The target was the tRNA(fMet)-specific endonuclease VapC from Sphingomonadaceae: MADPVYLLDSNICIYVLEGGGSSLRDQIERCTPGEIVISSISYAEVMRGIPALEADKIEKAERFFDFFGVQEFSRAAALCYRDIPFKRGSFDRLIAAHALSLGLVVVTNNEDDFADVPGLKVENWTN

The starting binder was a nanobody: QVQLQESGGGLVQAGGSLRLSCAASGNISSLDTYGWYRQAPGKERELVAGIFDELISMYADSVKGRFTISRDNAKNTVYLQMNSLKPEDTAVYYCAVLLSRSGSGSGAVRYWGQGTQVTVSS

Backbone model:
């Protein structure tokens, strides 16, 4: 397994689970296994969005997360959050802190959500 | 219990092709995540290719562009098409079902096949 490079945000996870575009799938396939990981914050956000009665969708999402690997949100990630500009009600702030703490690139469909975070590398794989 | 049965291994000349098959049987209703691993003599077992459902495939750098993983959900069978084989591809190849359960968040192997030998002669 390669060392992690990329951390997927929640919208990218949802996009893949809904079938995704060929551009996103091609970018994922170019990566080496282990290079793409997912924050437990994104896991929480995606799982919260699946209705409880949709057991098949819940189980598919779990297998998706196991395929890439969920990174636990550590105390070190929480400390990085202190330095990120505040934005009420946004999980993007926690995902950015997690990426900074691990030195990873955030993969998103909207770079503007992260443009105000100093030192954060961001890529959009949906263009 | 799940059983994985590999087939299609053998001896092939460098530059040749082989297609490995892995048939899954038993309590397989929730198995969407498969991998092919290989172990050469004196080396650690390494991931060669992984597949999530029929949507996403990933490959080790050493085989990218030469190997293709695919899955037939109707037959509960996973394939590894191996083209442009090199002597370095000589190994025992294992089919694996990756962990699909909560709690760990890892892609740890839940079930292993028995393995099939692939030998590539120069």
């Amino acid at each position: 397994m390669a060392d992690p490079v990329y951390l997927l945000d929640s919208n990218i996870c949802i996009y893949v689970l809904e079938g995704g575009g060929s551009s996103l799938r091609d970018q994922i396939e170019r990566c080496t296994p282990g290079e793409i990981v997912i924050s437990s914050i994104s896991y929480a956000e995606v799982m919260r969005g699946i209705p409880a009665l949709e057991a098949d969708k819940i189980e598919k999402a779990e297998r998706f997360f196991d395929f890439f690997g969920v990174q636990e949100f550590s105390r070190a990630a929480a400390l990085c959050y202190r330095d990120i500009p505040f934005k009420r009600g946004s999980f993007d702030r926690l995902i950015a802190a997690h990426a900074l703490s691990l030195g990873l690139v955030v993969v998103t469909n909207n770079e503007d959500d992260f443009a105000d975070v100093p030192g954060l590398k961001v890529e959009n794989w949906t263009n | 219990q799940v059983q994985l049965q590999e087939s299609g291994g053998g001896l092939v000349q460098a530059g040749g092709s082989l297609r490995l098959s892995c048939a899954a049987s038993g309590n397989i209703s929730s198995l969407d995540t498969y991998g092919w691993y290989r172990q050469a003599p004196g080396k650690e077992r390494e991931l060669v290719a992984g597949i999530f459902d029929e949507l996403i495939s990933m490959y080790a750098d050493s085989v990218k562009g030469r190997f293709t993983i695919s899955r037939d959900n109707a037959k509960n069978t996973v394939y590894l098409q191996m083209n442009s084989l090199k002597p370095e591809d000589t190994a025992v190849y294992y089919c694996a079902v990756l962990l699909s359960r909560s709690g760990s968040g890892s892609g740890a192997v839940r079930y292993w096949g028995q393995g099939t030998q692939v030998t590539v002669s120069s």

The site lay mainly on two stretches of the target. One ran from helical I28 into a loop carrying C31, T32 and P33. The other was a helix where charged K60, R63 and D66 sat among aromatic F64, F67 and F68. The binder's CDR2 spanned both, placing F52, I56 and M58 against them, while CDR1 met target R63 and F67, CDR3 reached D66 and F67, and the framework touched the loop.

Residues are numbered sequentially along each chain, not by an antibody scheme. Every mutation was made in the binder, on the best design so far, called the parent. All structures and outcomes here came from computational prediction, and none was measured at the bench.

The first design, G105→R, changed a CDR3 glycine that had no lasting contact with the target. Predicted binding stayed about the same. The arginine found no partner either, so its charge probably had nothing to act on, and the starting sequence remained the parent.

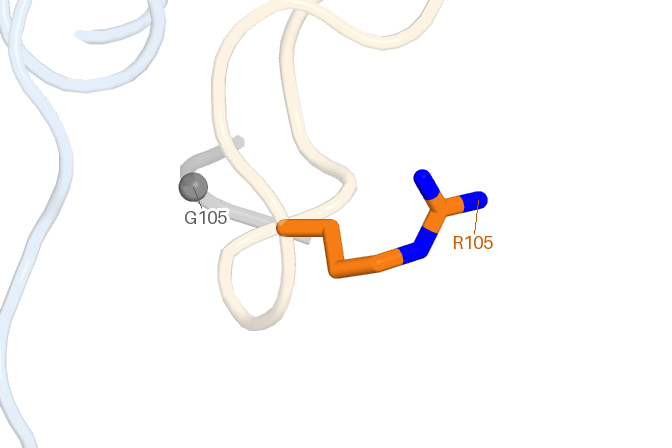
G105→R, with the old binder laid onto the new pose and no target residue near enough to draw; close-ups show the old side chain in gray, the new in orange and target residues in blue. In every panel, a dashed line is a polar contact in that particular model; the text follows the consensus of the predictions, so the two can differ.

G107→K replaced another CDR3 glycine that made no consistent contact. The modelled interface was no better or worse, and the mutation was set aside. The lysine only grazed target M1, and binder L47 also settled against that residue. Chain ends are often mobile, which may be why touching this one counted for little.

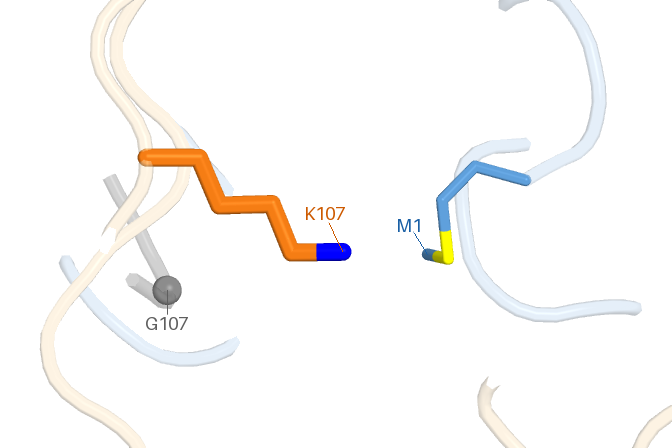
G107→K beside target M1, with the old binder laid onto the new pose.

G105→S put a small polar side chain on the unengaged glycine at 105. This left predicted binding essentially unchanged, and the glycine stayed. Like arginine, serine made no steady contact, suggesting that this position lay outside the working interface.

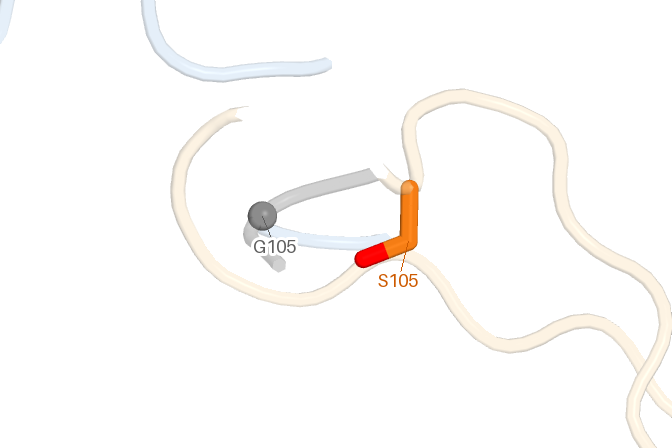
G105→S, with the old binder laid onto the new pose and no target residue in drawing range.

L55→S/M58→Q altered two CDR2 residues. L55 had brushed target V16 and R25, while M58 had rested against I28, C31, P33, F67 and F68. The pair was predicted to strengthen binding, and this design became the parent.

S55 only skimmed target R25. Q58 still lay against target I28 and P33, and now hydrogen-bonded to the backbone of I28 and C31. Binder L31 gained contact with target E59, while binder I56 left target F67, and binder S30 and K64 lost hydrogen bonds to target R63 and C31, respectively. Glutamine has roughly methionine's reach, but its amide can satisfy backbone groups left exposed where a helix ends. That was a plausible source of the gain, although neither mutation was tested alone.

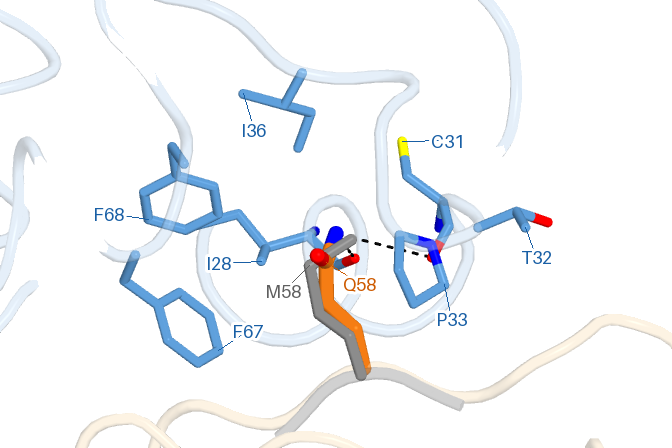
M58→Q among target I28, C31, T32, P33, I36, F67 and F68.

Q58→F exchanged that amide, with its bonds to the target's I28 and C31 backbone, for an aromatic ring. The modelled interface deteriorated sharply, and Q58 was retained. No reliable pose emerged, so the new contacts could not be read. Phenylalanine's side chain cannot make those hydrogen bonds, and its rigid bulk may not have fitted a space that had accepted flexible methionine and glutamine.

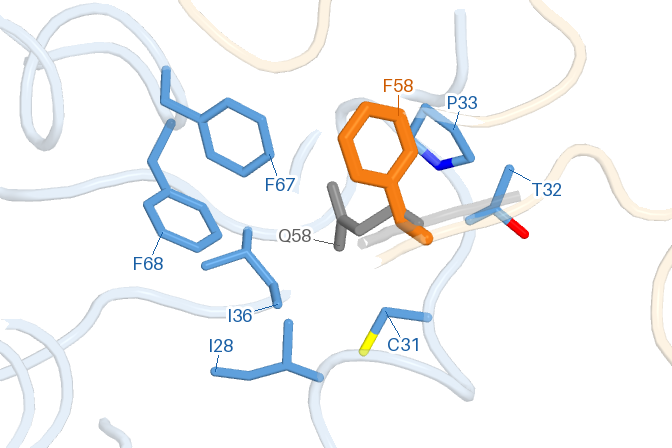
Q58→F with target I28, C31, T32, P33, I36, F67 and F68.

In CDR1, T33→P replaced a threonine that leaned on target F67. The modelled interface improved, and the proline was carried forward. It lay against both F67 and R63 of the target, and binder S29 gained a hydrogen bond to target E59. Proline offers a compact nonpolar ring and restricts the backbone, so it may have both suited the aromatic surface and steadied CDR1.

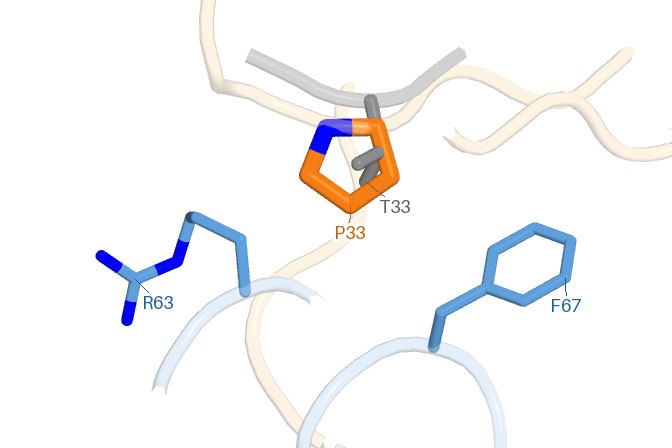
T33→P beside target R63 and F67.

S104→G removed a CDR3 side chain that had lightly touched target Q71. Predicted binding hardly moved, so the parent stood. The glycine made only glancing contact with target V70 and Q71, consistent with a position at the rim of the site.

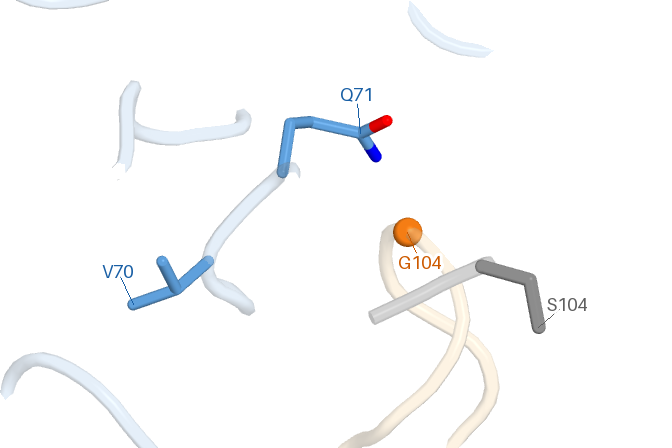
S104→G near target V70 and Q71.

S100→R put a positive charge where a CDR3 serine had hydrogen-bonded to target D66. The modelled interface came out level with the parent's, and serine was kept. Arginine rested against D66 without forming a salt bridge, apparently trading one modest contact for another.

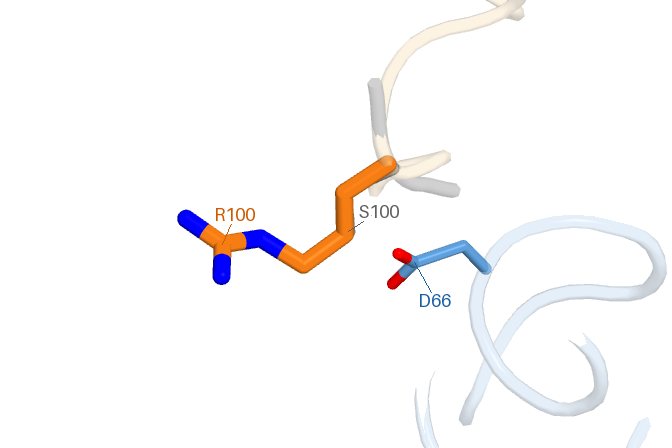
S100→R beside target D66.

I51→D changed a CDR2 isoleucine that scarcely reached target F67. It was predicted to weaken binding greatly and was discarded. The aspartate was just as marginal to F67. Binder S29 and L31 lost their contacts with target E59, while binder D32 and S100 gained polar contacts with target R63. These shifts did not readily explain so large a loss. This position usually faces a nanobody's core, so a buried charge may have disturbed the support for neighboring F52.

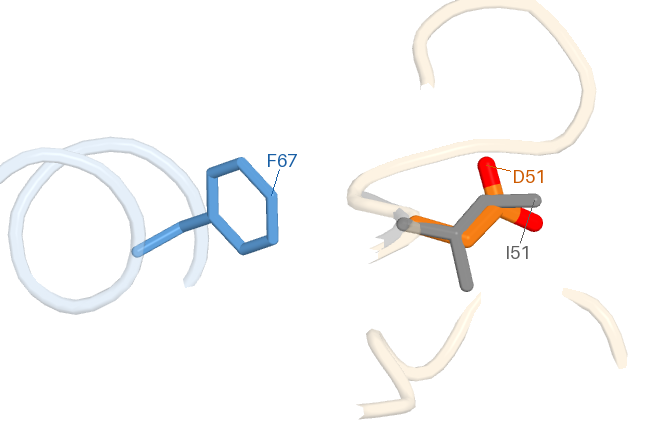
I51→D near target F67.

L99→F enlarged a CDR3 residue in faint contact with target D66. There was no appreciable change in predicted binding, and leucine stayed. The ring lay against D66, and binder S106 met target M1. An aromatic face is an indifferent partner for a carboxylate, which may explain why closer contact brought no benefit.

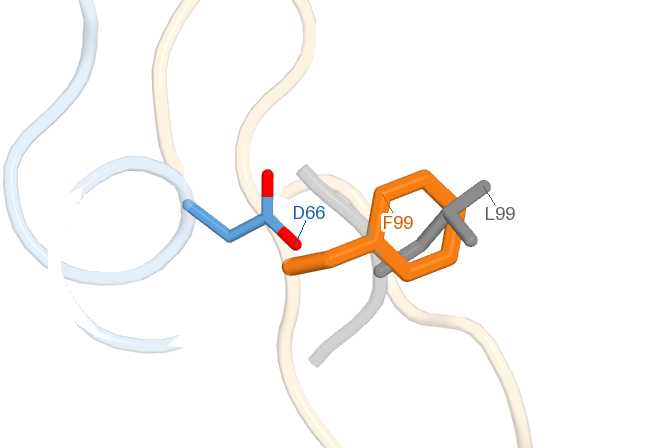
L99→F beside target D66.

R101→A shortened a well-connected CDR3 residue. The arginine had lain against target M1 and F67, shared a backbone-to-backbone hydrogen bond with D66, and bonded to the backbone of F67. Binding was predicted to strengthen, making this design the new parent.

Alanine stayed against target F67 and paired with it backbone to backbone. Binder S100 gained a hydrogen bond to the target's D66 backbone. Target R63 gained contact with binder L31 and a salt bridge to binder D32, though it parted from binder P33, and binder S29 lost its bond to target E59. The smaller side chain probably let CDR3 settle more closely along the target's main chain.

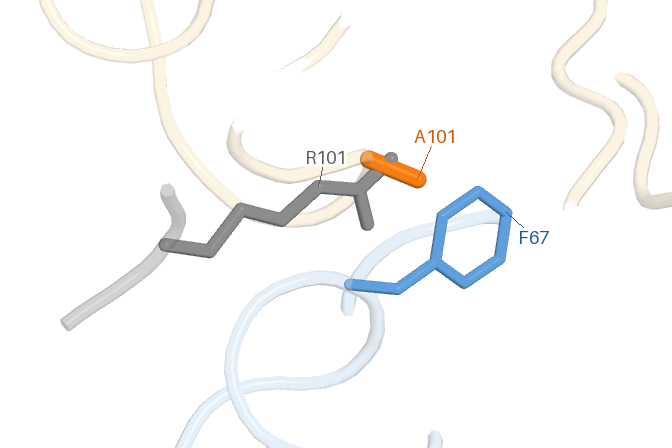
R101→A beside target F67, with the old binder laid onto the new pose.

Y59→K/G103→M changed a CDR2 tyrosine that rested on target E29 and a CDR3 glycine that grazed target M1. The modelled interface deteriorated, and neither mutation was kept. Despite its opposite charge, K59 did not pair with E29 and only brushed target C31, T32 and P33. M103 remained marginal to M1. Binder I56 gained contact with target F68, but binder L31 and D32 let go of target R63, and binder S100 lost its bond to the F67 backbone. Losing the tyrosine's broad surface was a plausible cause, though the two mutations were not separated.

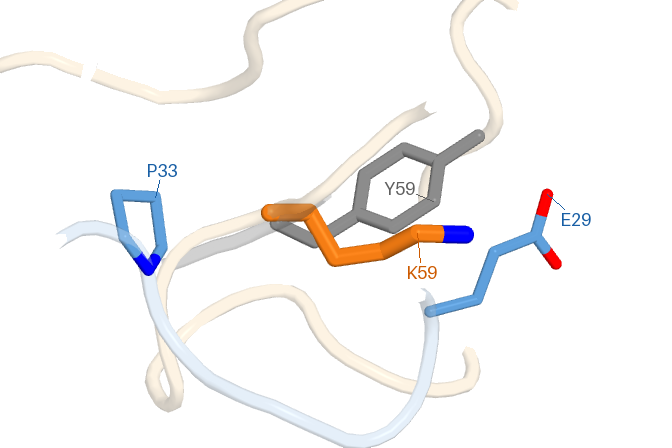
Y59→K with target E29 and P33.

D32→S/G103→R replaced the CDR1 aspartate that formed a salt bridge with target R63, together with the glycine near target M1. Predicted binding held roughly steady, and the parent was unchanged. S32 barely reached R63, and R103 barely reached M1. Binder L31 also left R63, while binder S29 regained its bond to target E59. The salt bridge therefore looked dispensable, although compensation by the other changes could not be excluded.

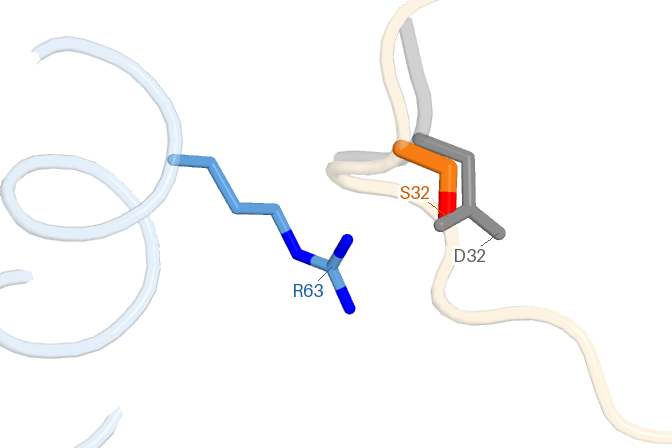
D32→S beside target R63.

S100→R was then tried on the A101 parent, in which the serine hydrogen-bonded to the backbone of target D66 and F67. Again the modelled interface was comparable, and serine remained. Arginine lay against D66, binder L99 formed a backbone-to-backbone bond with F67, and binder L31 lost contact with target R63. The new backbone bond may have offset those given up.

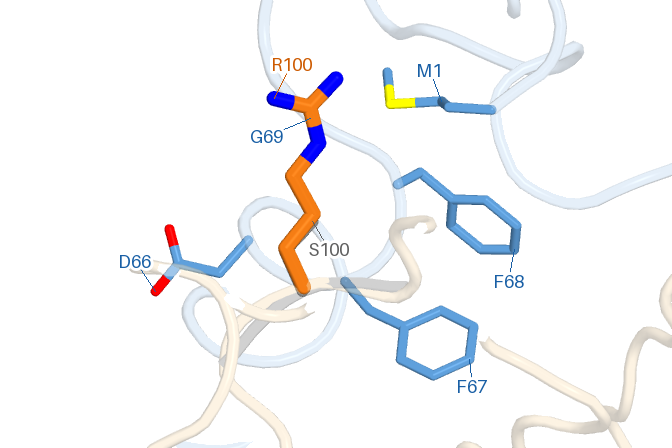
S100→R with target M1, D66, F67, F68 and G69.

A108→P changed a CDR3 alanine with no persistent target contact. The mutation was predicted to weaken binding and was dropped. Proline made no steady contact either, but binder S100 lost its bonds to the target's D66 and F67 backbone, and binder L31 left target R63. Its constrained backbone probably reshaped CDR3, disturbing contacts several residues away.

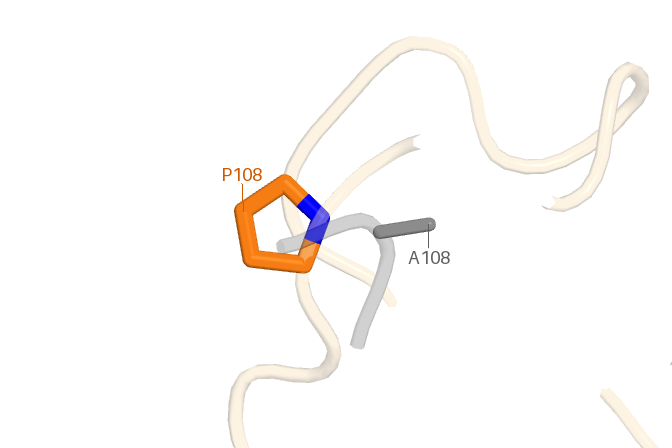
A108→P, with no target residue close enough to draw.

The best design overall carried T33→P/L55→S/M58→Q/R101→A. Its interface was confidently modelled, and it was predicted to bind far more strongly than the starting nanobody.

Its sequence was: QVQLQESGGGLVQAGGSLRLSCAASGNISSLDPYGWYRQAPGKERELVAGIFDESISQYADSVKGRFTISRDNAKNTVYLQMNSLKPEDTAVYYCAVLLSASGSGSGAVRYWGQGTQVTVSS

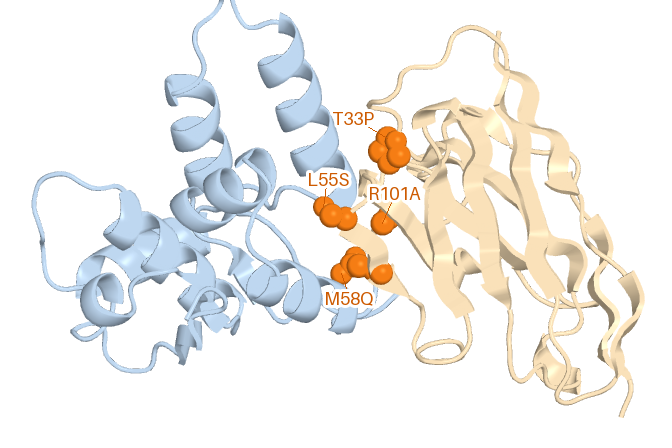
The whole final complex, with the target in pale blue, the binder in pale orange and side chains that differ from the start as orange spheres.

The predictions favored a binder that covered the target's hydrophobic patch and hydrogen-bonded to the backbone on either side. At the center, aromatic F52 lay against target K60, R63, F64 and F67, aliphatic I56 against V16, R25 and I28, and the binder's compact P33 against F67. On one side, a flexible amide at binder position 58 met the target's I28 and C31 backbone, supported by Y59 on target E29 and by framework L47, D61 and K64 along the target loop. On the other, a small residue at binder position 101 was preferred, with S100, A101 and S102 bonding to the backbone from target D66 to F68. Binder L31 and D32 added contacts with target R63, though the salt bridge appeared optional.

The predictions disfavored an aromatic ring at binder position 58, an acidic residue at 51, proline at 108, and the combination of K59 and M103. Adding positive charge to CDR3 brought no predicted gain, and neither did the other changes tried at positions 104 and 105, which lay at or beyond the edge of the site.